# Design review: a minibinder against an HD-GYP domain-containing protein

The target is an HD-GYP domain-containing protein from unclassified Acidobacteriota.

Target sequence: MVPGADPEAVADEQRRAHQLRVVVDLTCAVLRQGRLRRAEAEELVAATRRRALELFPGKEDVFDLVLAPRFARLLEEFVRPRDGARVLPFRRR

Starting binder: SKKLRKKLKKLKELYKERQEVEEKNVIAQEELERLKKLYEEQMSMSEGEQNKKFVKWLEKEIDRVEDISDEYNAEAVKIAKEIFETLGQ

All structures and outcomes here are computed predictions, unverified by measurement.

## 1. N73S

Binder N73, on helix 2, hydrogen-bonds to the target's R35 backbone and E40, and lies against L36 and E40. N73S may render the binder far less potent than the start in predicted binding. The variant has no reliably modelled pose, perhaps because the shorter serine cannot hold those contacts in this sequence. The starting design stays.

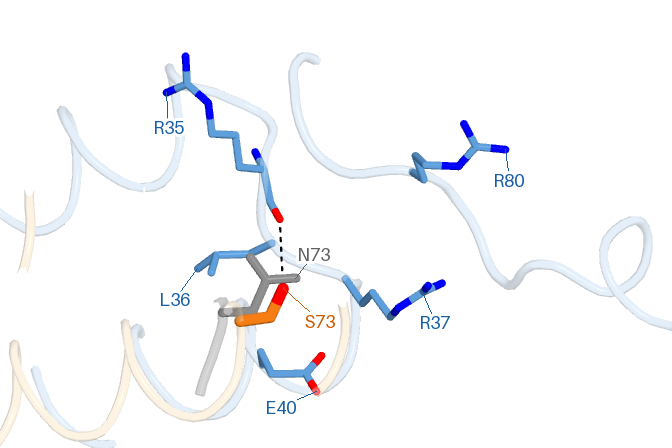
N73S beside target R35, L36 and E40, with the old side chain gray, the new one orange and target residues blue. Each close-up shows one of several predicted models, with close polar atoms joined by dashes; a bond that most other predictions lack is treated as absent in the text.

## 2. R18L, V26K and A74K

On helix 1, binder R18 rests against target L26, and binder V26 against target R35. Binder A74, on helix 2, has no steady contact. Consider R18L, V26K and A74K, which together tend to improve predicted binding. L18 grazes target L26 and V30, K26 keeps the R35 contact, and K74 brushes target E40. Binder V77 and K81 gain packing against target L36 and E43, respectively. Leucine plausibly suits the hydrophobic patch better than arginine, though no edit is isolated. All three carry forward.

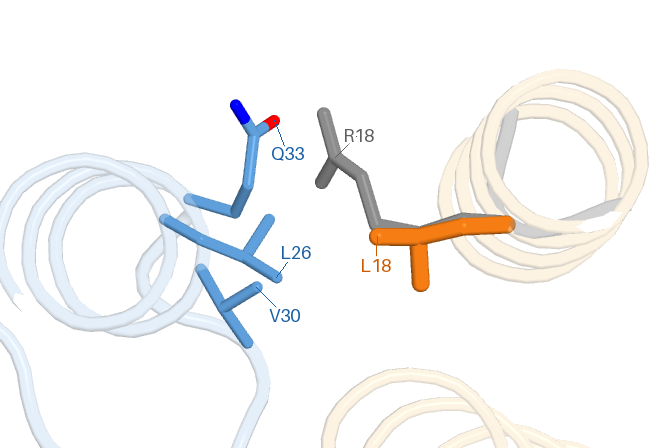
R18L near target L26, V30 and Q33.

## 3. N25D

Binder N25, on helix 1, sits against target R35. N25D, compared with the best design so far, is predicted to reduce affinity sharply. No dependable pose emerges. An acid beside arginine might look attractive, and the contacts do not explain the loss. N25 stays.

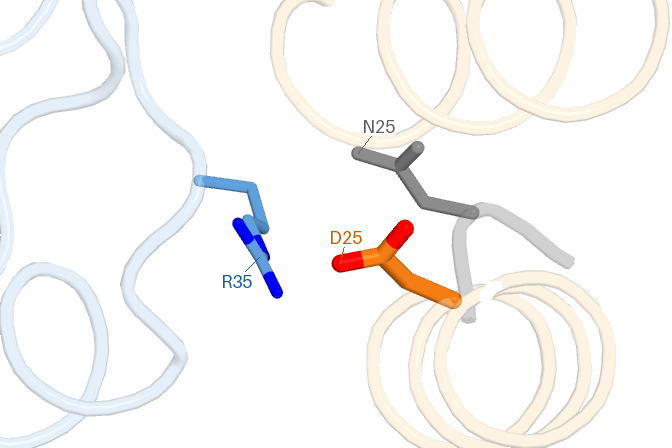
N25D beside target R35.

## 4. A80L and K81Y

On helix 2, binder A80 lightly contacts target L26 and L44, while binder K81 lies against target A47 and forms a salt bridge with E43. Probably, A80L with K81Y leaves the modelled binder holding the target far less tightly. Its placement becomes uncertain. Leucine may crowd a small space, and tyrosine gives up the charge pair, so either could be responsible. Neither is kept.

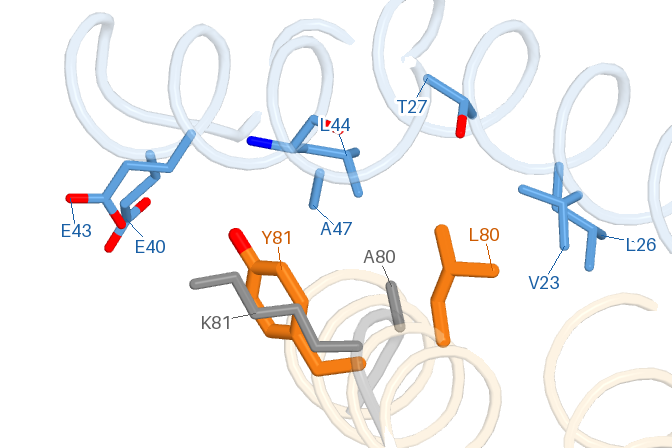
A80L and K81Y near target L26, E43, L44 and A47.

## 5. Q29E

Binder Q29, on helix 1, leans on target R35. Q29E may render the binder much less potent in predicted binding than the best design so far. E29 forms a salt bridge with target R80, but binder V77 and K81 lose packing against target L44 and E43. The new pairing may pull helix 2 out of its seat. Q29 stays.

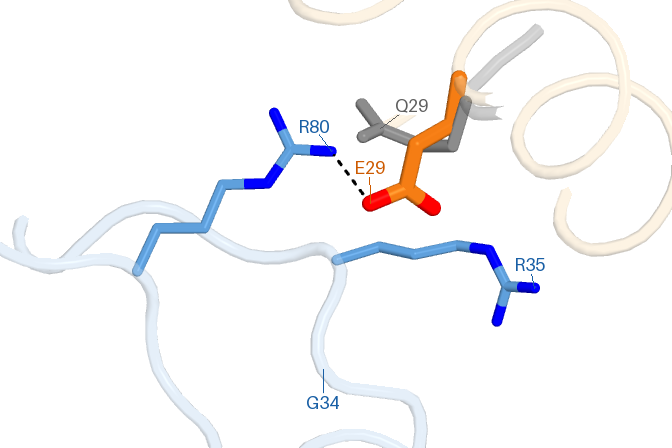
Q29E with target G34, R35 and R80.

## 6. E17K and N73S

Binder E17, on helix 1, has no steady contact, while binder N73 hydrogen-bonds to the target's R35 backbone and meets L36 and E40. Consider E17K with N73S, a pair that tends to improve computed binding. S73 keeps those contacts, and K17 finds no lasting partner. Binder N25 trades packing against target R35 for a hydrogen bond to its backbone, binder Q29 bonds there too, and binder K74 settles against target E40.

Serine may let the target loop sit closer. Since N73S alone fares badly in variant 1, its effect seems to depend on E17K or the edits from variant 2. Both edits carry forward.

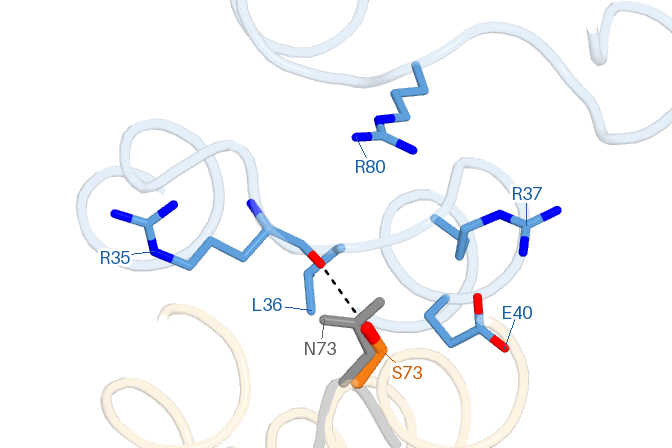
N73S among target R35, L36, R37 and E40.

## 7. S73Y

Binder S73 bonds to the target's R35 backbone and nestles against L36 and E40. S73Y, compared with the best design so far, is predicted to reduce affinity greatly. The binder cannot be placed reliably, suggesting that an aromatic ring is too bulky beside this loop. S73 stays.

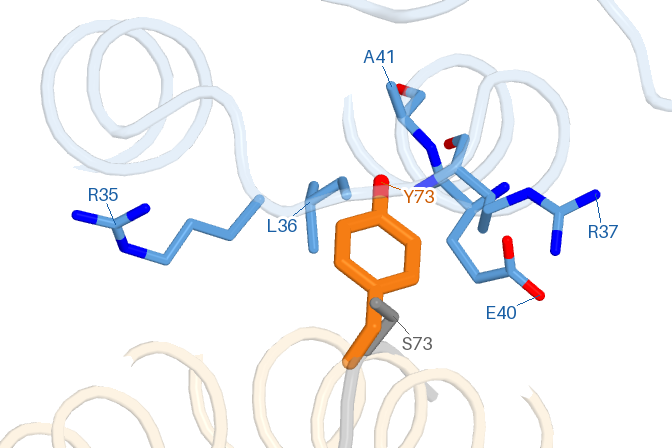
S73Y laid onto the earlier design's pose, near target R35, L36, R37 and E40.

## 8. D67K, S73E and L87G

On helix 2, binder D67 forms a salt bridge with target R93, and binder S73 meets target R35, L36 and E40. Binder L87 touches target V22 and makes a backbone hydrogen bond to Q19. Probably, D67K, S73E and L87G leave the modelled complex far more weakly bound. No trustworthy pose results. Glutamate may repel target E40, glycine removes packing and can fray a helix, and lysine reverses a paired charge. These causes cannot be separated, and all three edits are dropped.

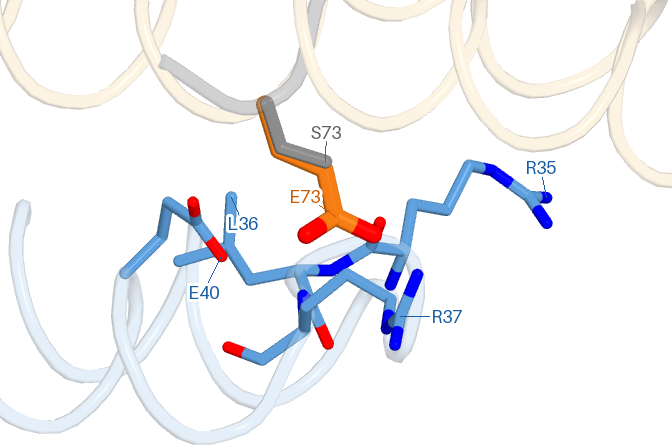
S73E overlaid on the earlier design's pose, beside target R35, L36, R37 and E40.

## 9. N25W, I83F and F84H

Binder N25 bonds to the target's R35 backbone. On helix 2, binder I83 contacts target L26, and binder F84 lies among target V23, L44, A47 and R51. N25W, I83F and F84H may render the binder far less potent in predicted binding than the best design so far. The pose is unresolved. Added bulk at 25 or 83 could be responsible, as could polar histidine on a largely hydrophobic surface. None is kept.

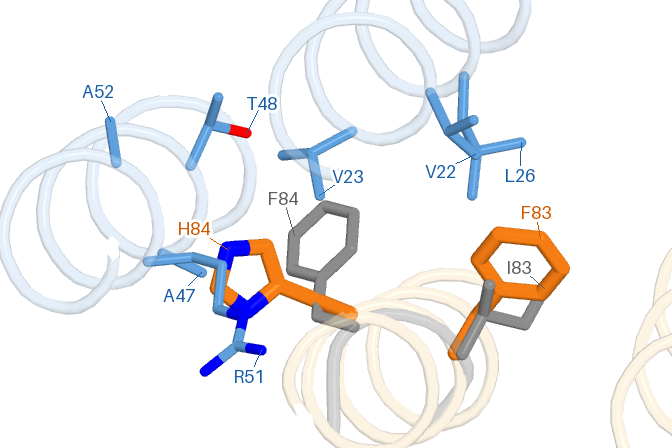
I83F and F84H laid onto the earlier design's pose, near target V23, L26, A47 and R51.

## 10. E22M

Binder E22, on helix 1, only skims target V30, Q33 and R35. Consider E22M, which tends to improve predicted binding greatly. M22 fits against target V30, Q33 and G34. Binder N25 and S73 gain hydrogen bonds to the backbones of target G34 and R37, respectively, and binder D70 gains a salt bridge with target R80. In exchange, binder K26 loses its packing and Q29 its hydrogen bond at target R35, and binder V77 leaves target L36.

Flexible, nonpolar methionine likely covers target V30 without the cost of burying a charge, and may reseat the adjoining loop. E22M carries forward.

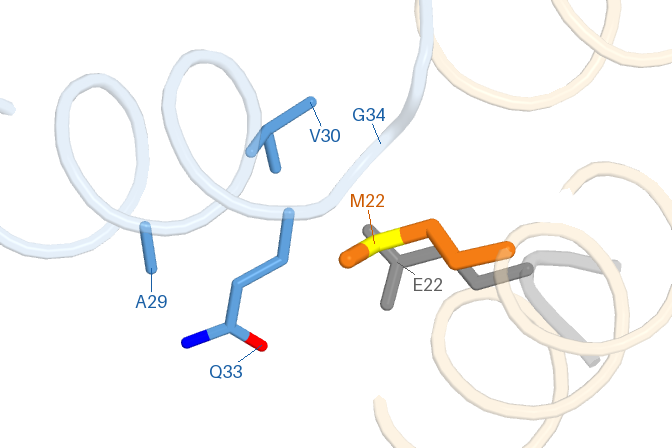
E22M with target A29, V30, Q33 and G34.

## 11. E66S and D67K

On helix 2, binder E66 grazes target R86, and binder D67 now has no steady partner. E66S with D67K, compared with the best design so far, is predicted to roughly preserve affinity. Neither new residue holds a contact. Binder E59 loses its packing against target F90, and binder S73 its bond to target R80, so those contacts appear dispensable. The edits are not adopted.

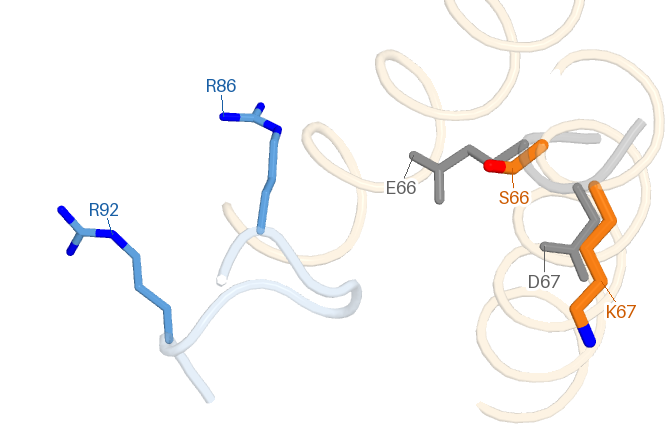
E66S and D67K near target R86 and R92.

## 12. Y15F

Binder Y15, on helix 1, brushes target V22 and L26. Probably, Y15F leaves the modelled binder holding the target about as tightly. F15 rests against target L26, and binder E59 shifts from target F90 to L88. The hydroxyl seems to matter little. Y15 stays.

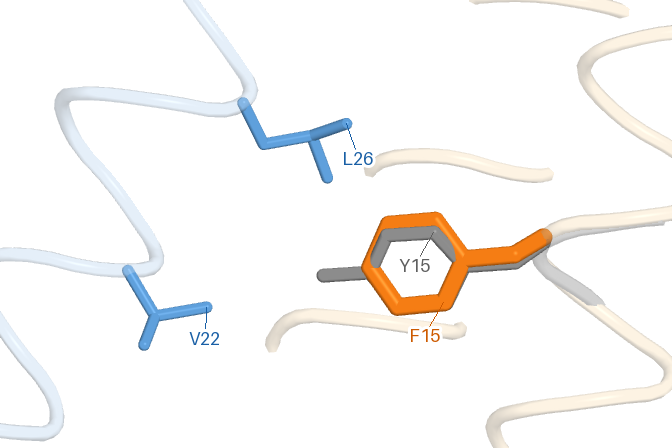
Y15F beside target V22 and L26.

## 13. L18I and E59H

Binder L18 lightly meets target L26 and V30, while binder E59, on helix 2, lies against target F90. L18I with E59H may render the binder about as potent in predicted binding as the best design so far. I18 grazes only V30, and H59 keeps the F90 contact, so both positions seem tolerant. Neither edit is kept.

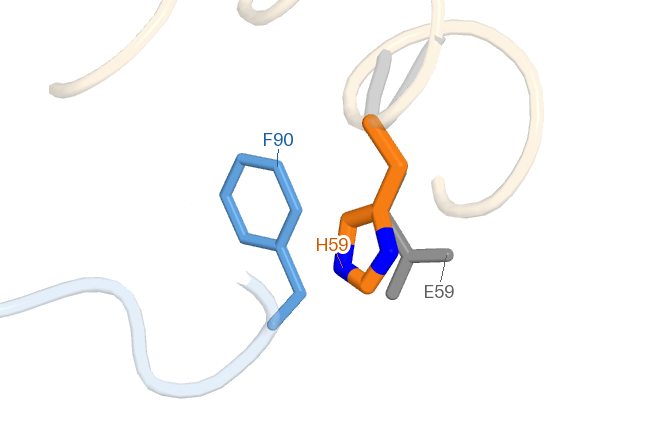
E59H beside target F90.

## 14. S69Q, V77K and F84W

On helix 2, binder S69 skims target R80, binder V77 contacts target E40, E43 and L44, and binder F84 sits among target V23, L26, L44 and A47. Consider S69Q, V77K and F84W, which together tend to worsen computed binding severely. The variant has no convincing pose. Lysine may bury a charge against target L44, or tryptophan may overfill the phenylalanine site, but no single edit can be blamed. All are dropped.

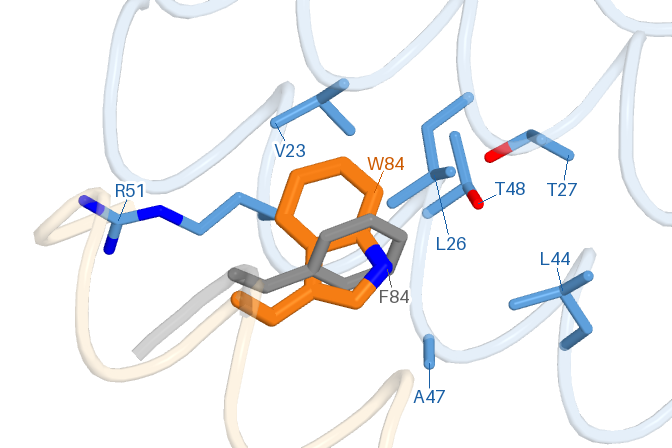
F84W overlaid on the earlier design's pose, among target V23, L26, L44 and A47.

## 15. D67W

Binder D67 makes no lasting target contact. D67W, compared with the best design so far, is predicted to leave affinity about level. W67 also finds no partner, probably staying exposed, and binder M22 loses its packing against target V30 without evident cost. D67 stays.

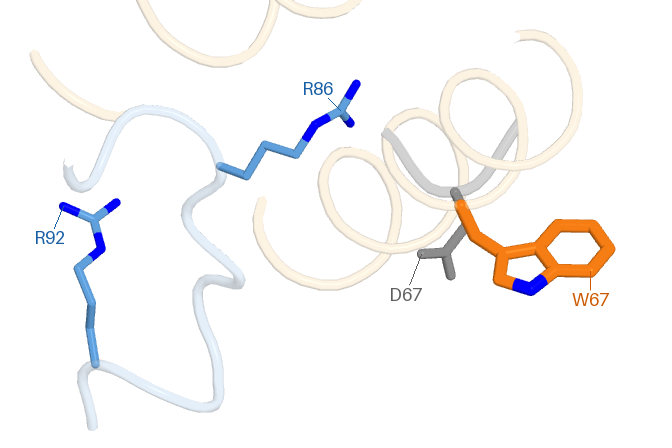
D67W near target R86 and R92.

## 16. K6R and I27K

Binder K6 and I27, on helix 1, have no steady target contacts. Probably, K6R with I27K leaves modelled binding about as tight. Neither replacement engages the target, as expected for positions outside the interface. Neither is adopted.

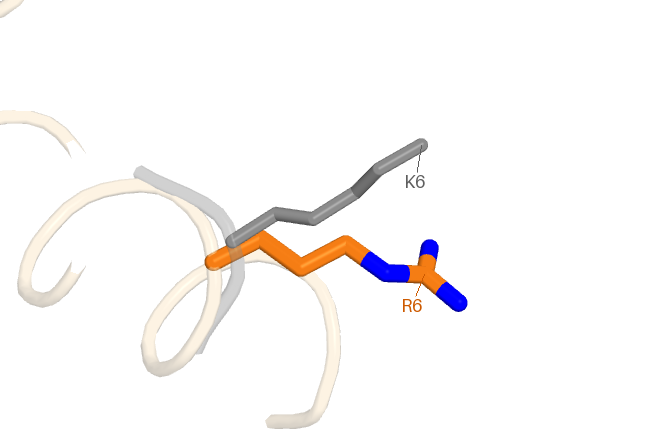
K6R, with no target residue close enough to draw.

## 17. D63F and S73E

Binder D63, on helix 2, brushes target F90. Binder S73 lies against target L36 and E40 and hydrogen-bonds to target R80 and the R37 backbone. D63F with S73E may render the binder far less potent in predicted binding than the best design so far.

F63 grazes target R86. E73 keeps the backbone bond and adds a salt bridge with target R37, and binder Q29 bonds to target R80. However, binder D70 loses its bridge to R80, and binder V77 loses packing against target E43. Glutamate may disturb this polar network, though D63F could contribute. Both edits are dropped.

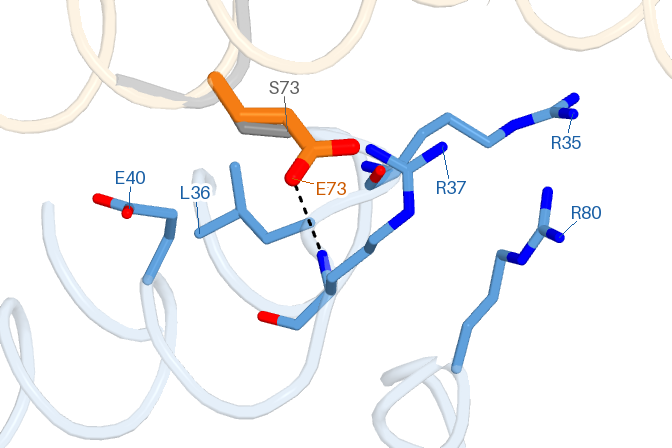
S73E among target L36, R37, E40 and R80.

## What the target wants from a binder

Variant 10 is the overall best and is predicted to bind far better than the start. It carries E17K, R18L, E22M, V26K, N73S and A74K.

Final binder: SKKLRKKLKKLKELYKKLQEVMEKNKIAQEELERLKKLYEEQMSMSEGEQNKKFVKWLEKEIDRVEDISDEYSKEAVKIAKEIFETLGQ

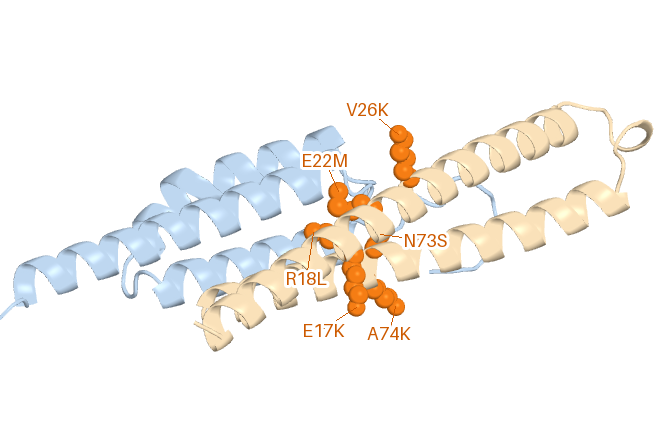
The final complex, with the target pale blue, the binder pale orange and side chains that differ from the start as orange spheres.

The predictions favor nonpolar side chains against the target's helices. Binder M22, at target V30, Q33 and G34, is the only improvement traced to a single edit. Binder V77, I83, F84 and L87 cover the surface formed by target V22, V23, L26, L44 and A47.

Along the target's G34 to R37 loop, the predictions favor neutral polar binder residues: asparagine at 25 and a small side chain at 73 for backbone hydrogen bonds, and glutamine at 29. Whether serine suits 73 depends on the rest of the sequence. Binder D70 supplies an acid for target R37 and R80, and binder K81 a base for target E43.

The predictions disfavor acids at binder positions 25 and 29, and tyrosine and probably glutamate at 73. A new salt bridge can accompany a large loss when existing packing gives way. Combined edits also caution against charge at 77, extra bulk at 80 or 83, and replacing K81, F84 or L87. Binder positions 6, 15, 27, 59, 66 and 67 can tolerate change, but show no predicted gain.